Researcher: The target is a phosphoenolpyruvate--glycerone phosphotransferase from Chloroflexota. Where does our 64-residue minibinder sit on it?

Target sequence: MISLLIVSHCHEIAEGVKELAAQMAQGELRIGAVGGIVDEMGKPILGTDATQILAALEELWTPDGVLILVDLGSAVLSTEMALELLPEEKRAGCLISNAPLVEGAVVAAVEASFGRSLVEVNRAAEEACQFPKVPREEM

Starting binder: QSPPVRIMERTKNRVRTDPNFKRPFFISKHEQNSIIKRLRDHGAPEEELRKIKETLEEIEELLQ

Modelled complex:
């Protein structure tokens, strides 16, 4: 069974998306959440931290793989840097999704809980961007 | 070029050329320092780190 990792610039967004996705999962699906950093005074601020992402990837890693869902484009950078710090064999089992964060995490949790492969789960999650939330009348 | 340098140069090019990537792109000084520290802790040579720092500065300029 694959694992999921939620990465956001905001700690509360990452934890909230994890909680929402976990409600959709059936049974033992592992979902991690990382987000936010601290400034030099220890104050929580927005941001991503490649060290937190690396630690989460190592904890979540399985031979079946880890699907990583991200919020903003700079979270992609931090995640790519974390992947370079992983051993090559583990890095190959990690995939950064192009899915929208919330919708993708929900679809991924459902598909992963059915035992789908990393590639199948990611494909389903990325397809979530094709469904408009609000129907629009023909123009 | 090493993978971290390649990733950083690719990120800069995306910020420069793709408004849909640039608009939501956000990276704080604390995040930049974390990237440098972690690469140094994992053995990246100082010349590589200097190049990454320079590229991060260029990204900051593009985001103004």
């Amino acid at each position: 069974m694959i694992s999921l990792l939620i990465v956001s610039h905001c700690h509360e967004i990452a934890e909230g998306v994890k909680e929402l996705a976990a409600q959709m999962a059936q049974g033992e699906l592992r979902i991690g959440a990382v987000g936010g950093i601290v400034d030099e005074m220890g104050k929580p601020i927005l941001g991503t931290d490649a060290t937190q992402i690396l630690a989460a990837l190592e904890e979540l890693w399985t031979p079946d793989g880890v699907l990583i869902l991200v919020d903003l484009g700079s979270a992609v950078l931090s995640t790519e840097m974390a992947l370079e710090l992983l051993p090559e064999e583990k890095r190959a089992g990690c995939l950064i999704s192009n899915a929208p964060l919330v919708e993708g995490a929900v679809v991924a949790a459902v598909e992963a809980s059915f035992g789908r492969s990393l590639v199948e789960v990611n494909r389903a999650a990325e397809e979530a961007c094709q469904f408009p939330k609000v129907p629009r009348e023909e123009m | 070029q090493s993978p971290p340098v390649r990733i950083m140069e690719r990120t800069k090019n995306r910020v420069r050329t793709d408004p849909n990537f640039k608009r939501p792109f956000f990276i704080s000084k604390h995040e930049q320092n974390s990237i440098i520290k972690r690469l140094r802790d994992h053995g990246a040579p100082e010349e590589e780190l200097r190049k990454i720092k320079e590229t991060l500065e260029e990204i900051e300029e593009l985001l103004q």

Modeller: The site combines a helical stretch of the target, from Gly73 to Leu85, with neighbouring residues including His9, Ile37, Asp39, Ile45 and Gly47 to Thr51. All structures and outcomes here are computed, not measured.

Researcher: In the first round, does F26Y+H30E compromise recognition of the target?

Modeller: No, predicted recognition is about the same, so the start remains the working design. In the binder's loop, Tyr26 keeps phenylalanine's backbone hydrogen bonds to target His9 and Ser74 and its packing against His9 and Leu46. On binder helix 3, Glu30 still meets target Asp39 and Ile45 but loses histidine's hydrogen bond to Glu40.

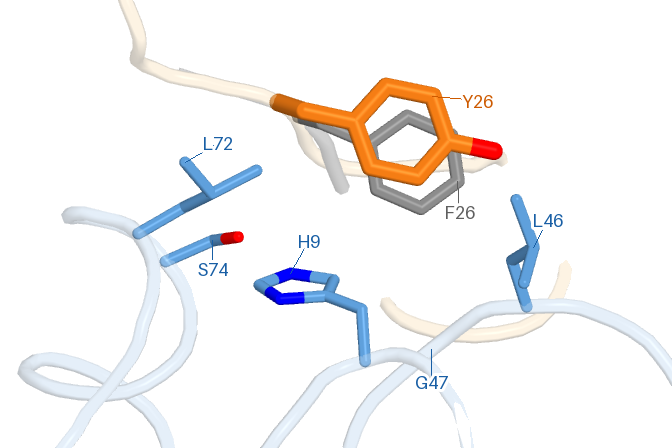
F26Y, with the old side chain gray, the new one orange, and target residues including His9, Leu46 and Ser74 blue. Dashes in these pictures mark polar contacts in a single prediction; the text goes by what most predictions agree on, which may be fewer bonds.

Researcher: How does R10H+S28W fare against the working design?

Modeller: It is predicted to fare worse. Arg10 on binder helix 1 forms a salt bridge with target Glu80, while binder loop residue Ser28 only grazes target Ile37. The variant cannot be placed reliably, so a lost charge and added bulk are both possible causes.

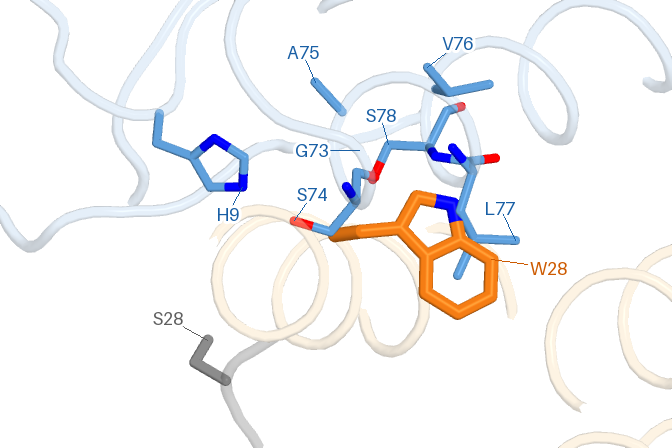
S28W laid onto the earlier pose, near target His9, Ser74 and Leu77.

Researcher: Following R10D, how does the binder compare?

Modeller: It is predicted to bind worse, with no dependable pose. Aspartate puts a short, negative side chain where arginine pairs with target Glu80, probably turning attraction into repulsion.

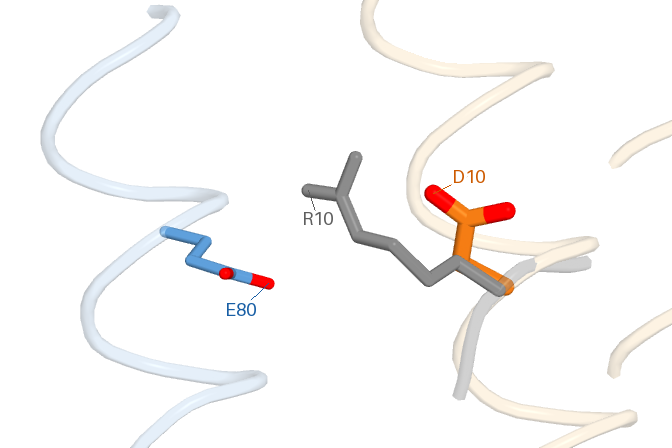
R10D beside target Glu80.

Researcher: Is P3H+F21T predicted to strengthen or weaken binding?

Modeller: It is predicted to weaken it. Binder Pro3 in helix 1 rests against target Glu84, and binder Phe21 in helix 2 against target Gly73. The variant's placement is uncertain, and the two effects cannot be separated.

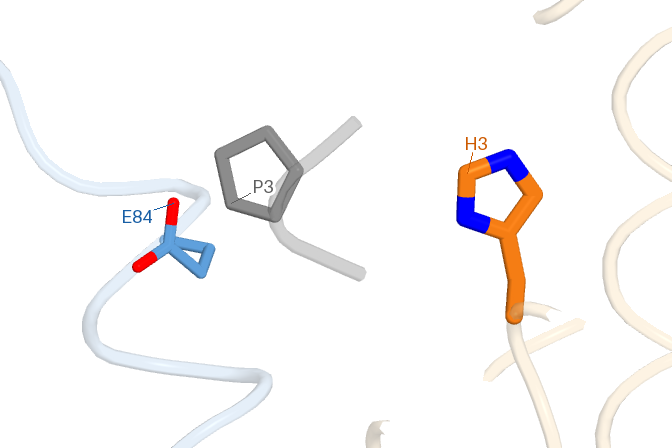
P3H overlaid on the earlier pose, beside target Glu84.

Researcher: Does P3N+I7Y compromise recognition?

Modeller: Yes, predicted recognition suffers, and no clear pose emerges. Ile7 on binder helix 1 nestles among target Glu80, Met81 and Glu84. Tyrosine may be too large there, though losing the binder's Pro3 could also matter.

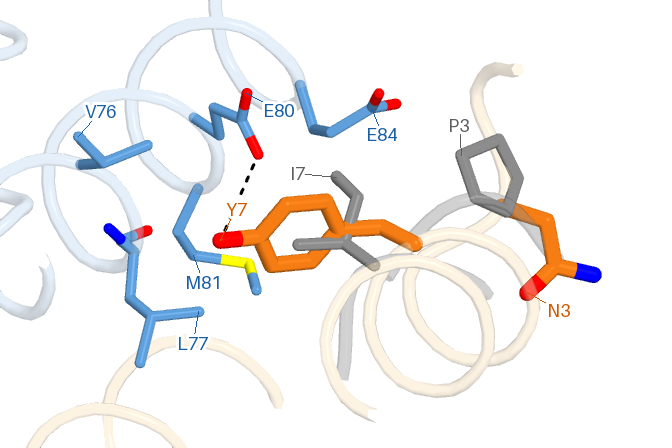
P3N+I7Y with target Glu80, Met81 and Glu84.

Researcher: Briefly, how does H30L+L56F fare?

Modeller: It fares better in the predictions and becomes the working design. Binder Leu30 gives up the hydrogen bond to target Glu40 but still lies against Asp39 and Ile45. On binder helix 4, Phe56 reaches target Leu77, where leucine has no steady contact, while binder Thr11 slips from that same residue. Better nonpolar packing is plausible, but neither replacement can take sole credit.

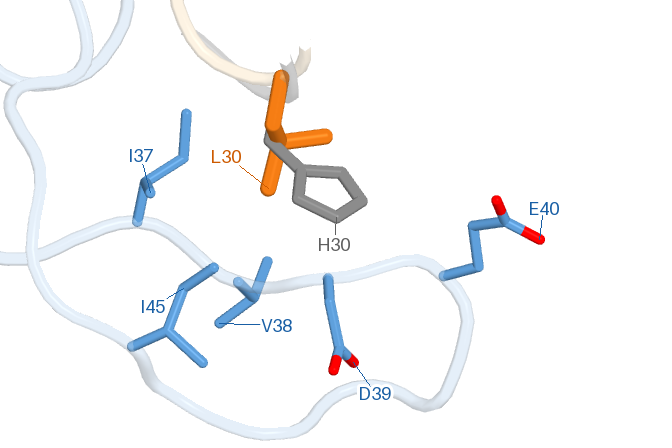
H30L with target Ile37, Asp39, Glu40 and Ile45.

Researcher: After E31N+I35F, how does binding compare?

Modeller: It is predicted to be far worse, without a trustworthy pose. On binder helix 3, Glu31 hydrogen-bonds to the backbone and side chain of target Thr48, and binder Ile35 touches target Met81. Asparagine may fall short of those bonds, and phenylalanine may crowd the methionine.

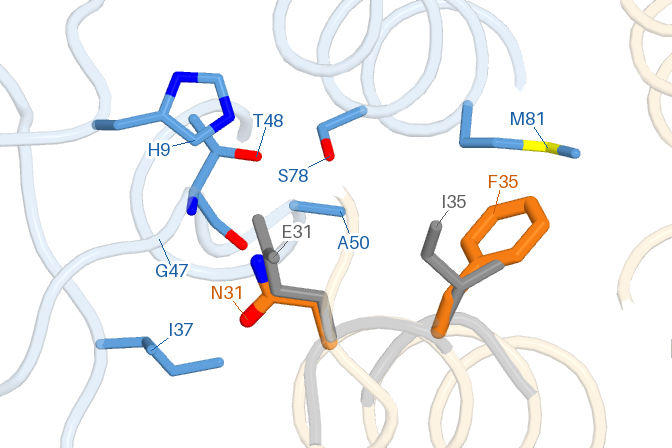
E31N+I35F laid onto the earlier pose, near target Gly47, Thr48 and Met81.

Researcher: Is T11S+I35V expected to strengthen or weaken binding?

Modeller: It is expected to weaken it greatly, leaving the pose unresolved. Each replacement removes just a methyl group. Binder Thr11 only brushes target Leu77 and Glu80, so thinner packing between binder position 35 and target Met81 is a plausible cause, though not an isolated one.

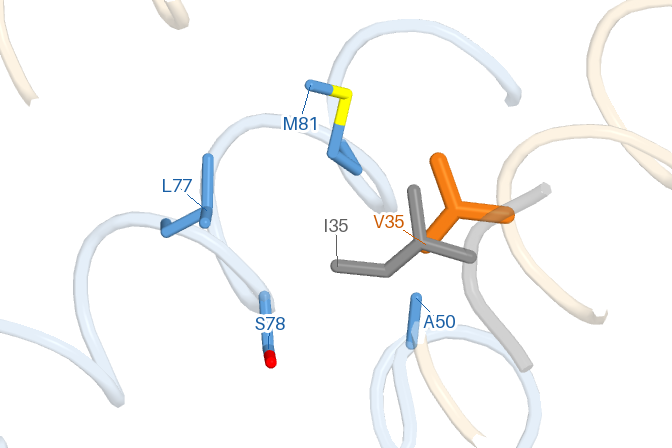
I35V with target Ala50, Leu77, Ser78 and Met81.

Researcher: Does S34V+F56I compromise recognition?

Modeller: Yes, predicted recognition falls sharply, and the binder has no reliable placement. Valine cannot make the hydrogen bond from Ser34, on binder helix 3, to target Asp49. Isoleucine may also miss target Leu77, which binder Phe56 reaches.

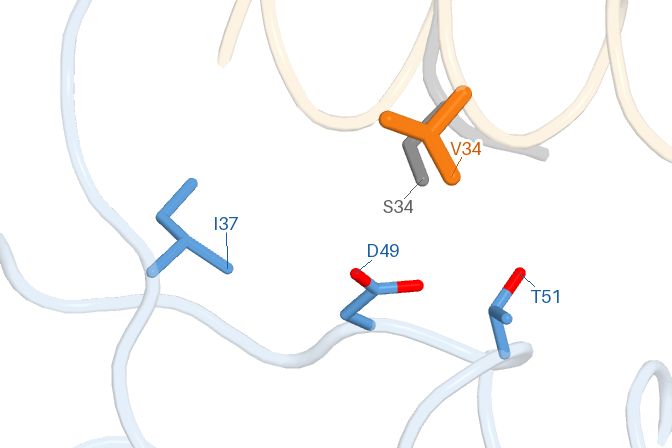
S34V with target Ile37, Asp49 and Thr51.

Researcher: How does L30T+E31M fare?

Modeller: Far worse in the model, with an uncertain pose. Threonine offers less nonpolar surface to target Asp39 and Ile45, and methionine cannot reproduce glutamate's hydrogen bonds to target Thr48. Either loss could contribute.

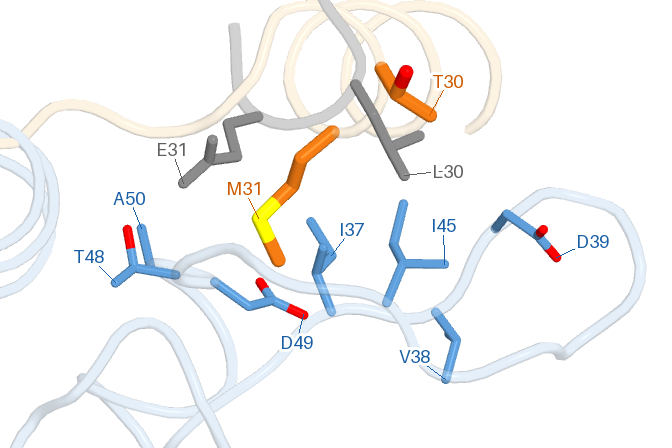
L30T+E31M overlaid on the earlier pose, near target Asp39, Ile45 and Thr48.

Researcher: Following I7M, how does the binder compare?

Modeller: It is predicted to bind far worse and has no convincing pose. Methionine is hydrophobic too, so the space among target Glu80, Met81 and Glu84 seems to need isoleucine's compact, branched shape.

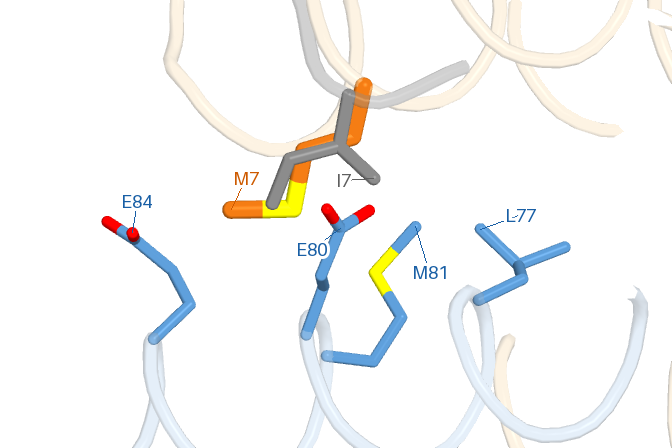
I7M with target Leu77, Glu80, Met81 and Glu84.

Researcher: Should F21W+F25W strengthen or weaken binding?

Modeller: The prediction is much weaker binding. Binder Phe21 lies against target Gly73, and binder loop residue Phe25 covers target Gly73 and Ser74. Larger rings may not fit so close to the target's backbone, but the variant's geometry is too uncertain to tell.

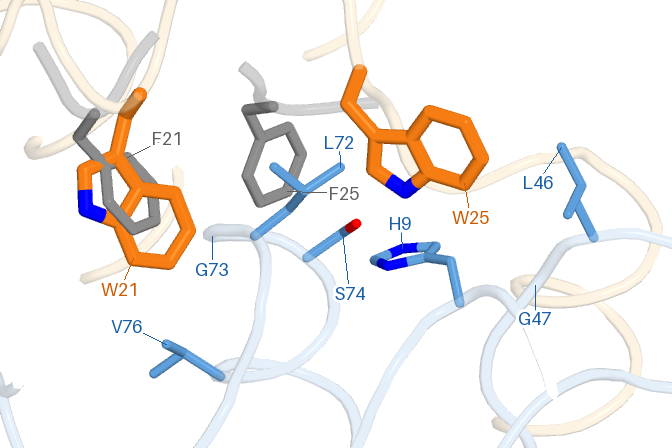
F21W+F25W laid onto the earlier pose, near target Leu72, Gly73 and Ser74.

Researcher: Does R38L compromise recognition?

Modeller: No, predicted recognition improves greatly, and this becomes the working design. Arg38 on binder helix 3 hydrogen-bonds to target Thr51 and leans on Thr51 and Leu85. Leucine loses the bond, keeps both packing contacts and adds target Ala50. This largely nonpolar patch apparently suits a hydrophobic side chain better than a long, charged one.

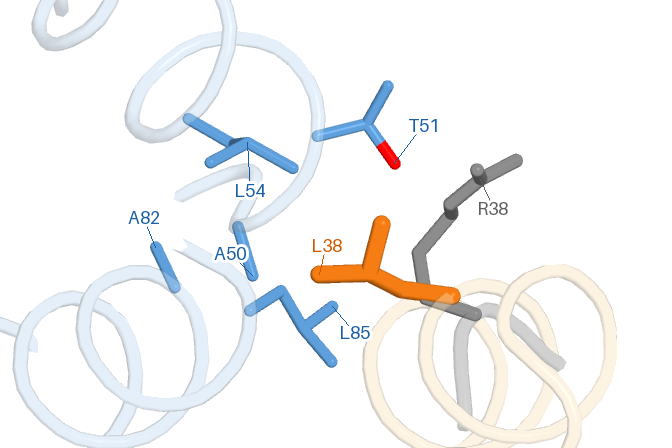
R38L with target Ala50, Thr51, Leu54 and Leu85.

Researcher: How does R10E+F25A fare against that design?

Modeller: It is predicted to fare far worse. Binder Glu10 loses the salt bridge to target Glu80, and binder Ala25 scarcely reaches target Gly73 and Ser74. The binder's Phe21 and Phe26 also lose packing, which new contacts from its Ile27 and Glu31 apparently cannot offset.

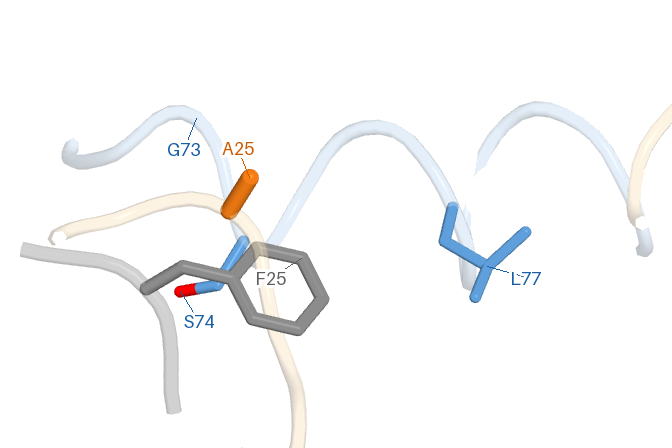
F25A with target Gly73, Ser74 and Leu77.

Researcher: After F21K, how does binding compare?

Modeller: Predicted binding is comparable, so the working design keeps Phe21. Lysine gives up the contact with target Gly73 and finds no steady substitute, suggesting that this contact matters little here.

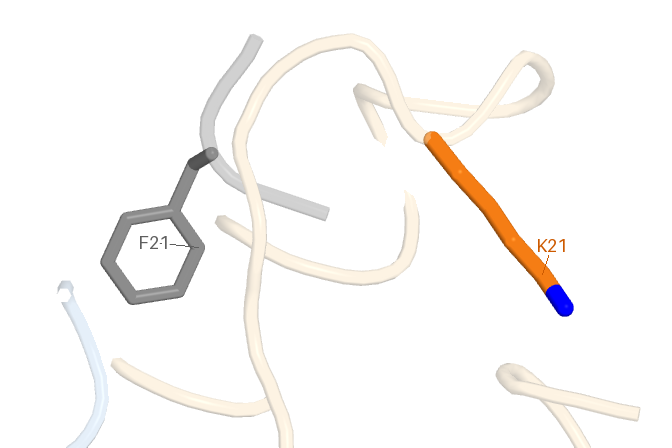
F21K, with the old binder laid onto the new pose and no target residue close enough to draw.

Researcher: Is E31D predicted to strengthen or weaken binding?

Modeller: It is predicted to weaken it. Binder Asp31 still touches target Gly47 and bonds to the backbone of Thr48, but loses the bond to that threonine's side chain. Binder Ser34 gains a bond to the backbone of target Ala50, seemingly too little to compensate. With charge unchanged, glutamate's extra reach probably matters.

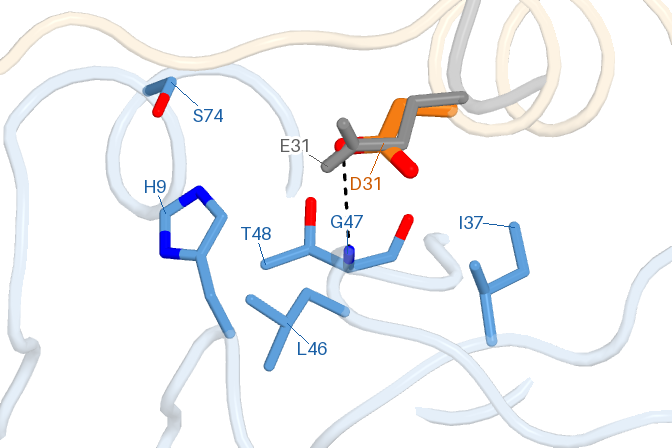
E31D with target Ile37, Gly47 and Thr48.

Researcher: Does M8E compromise recognition?

Modeller: Yes, severely in the predictions, with no settled pose. Met8 on binder helix 1 lies against target Leu77 and Met81, where burying a charge would probably be costly.

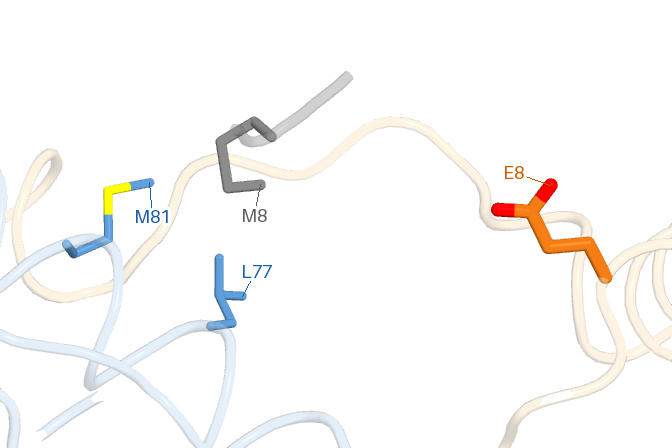
M8E overlaid on the earlier pose, beside target Leu77 and Met81.

Researcher: How does I7Q+L38T fare?

Modeller: It is predicted to fare far worse. Binder Gln7 gains a hydrogen bond to target Glu80 but loses contact with Glu84. Binder Thr38 hydrogen-bonds to target Thr51 but no longer reaches Leu85. The new bonds seem a poor exchange for hydrophobic packing, though each replacement's share is unknown.

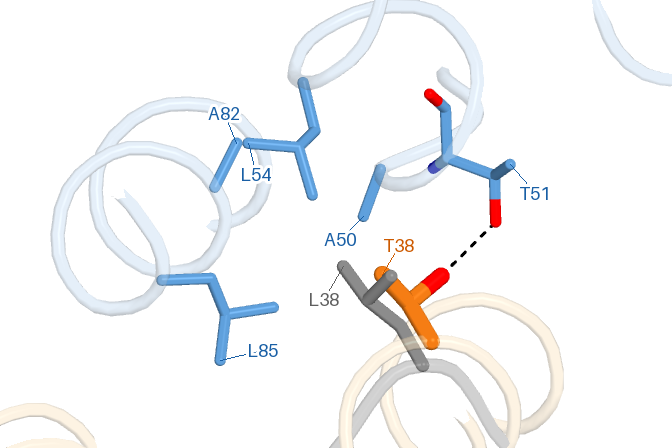
L38T with target Ala50, Thr51 and Leu85.

Researcher: Following P24Q+F26R, how does the binder compare?

Modeller: It is predicted to bind better, and both replacements are kept. Gln24 on binder helix 2 settles against target Leu72, which proline only skims. Binder Arg26 retains the backbone hydrogen bond to target Ser74 but loses phenylalanine's packing against His9 and Leu72. These contacts do not clearly explain the gain.

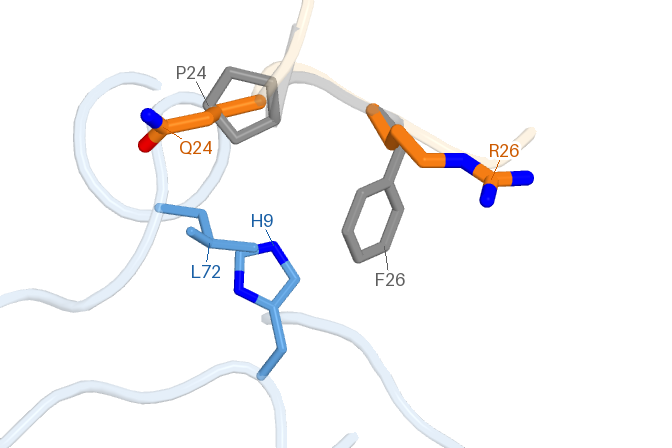
P24Q+F26R with target His9 and Leu72.

Researcher: Which design is best overall?

Modeller: The one carrying P24Q+F26R+H30L+R38L+L56F. It ranks far above the start and has a confidently predicted interface.

Its sequence is: QSPPVRIMERTKNRVRTDPNFKRQFRISKLEQNSIIKLLRDHGAPEEELRKIKETFEEIEELLQ

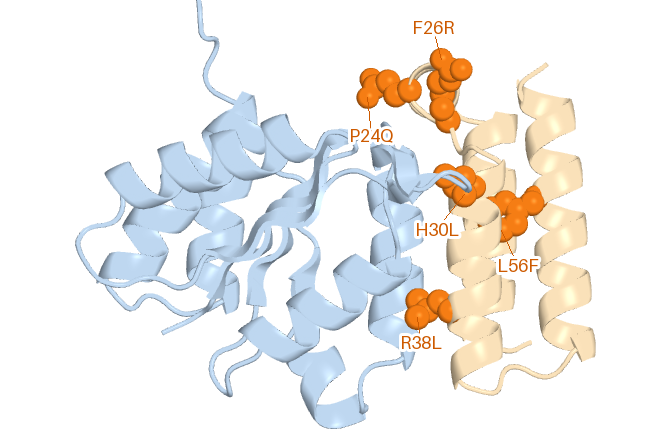
The whole final complex, with the target pale blue, the binder pale orange and side chains that differ from the start as orange spheres.

Researcher: What does this target want from a binder?

Modeller: The predictions favor hydrophobic cover for target Leu77, Met81 and Leu85. Single replacements support the binder's branched Ile7, nonpolar Met8 and aliphatic Leu38. Support for its Ile35 and Phe56, and for Leu30 against target Ile45, comes only from paired changes.

Around that core, they favor a positive binder Arg10 facing target Glu80 and a full-length binder Glu31 reaching target Thr48. Less certainly, they favor binder Ser34 bonding to target Asp49 and binder Phe25 covering target Gly73 and Ser74. Binder position 21 tolerates lysine, and position 26, which bonds through its backbone, accepts tyrosine or arginine in the pairs tried, the latter alongside Gln24.

On the binder, the predictions argue against acidic residues at 8 or 10, a shorter side chain at 31, longer or bulkier ones at 7, and trading the packing at 7 and 38 for extra hydrogen bonds.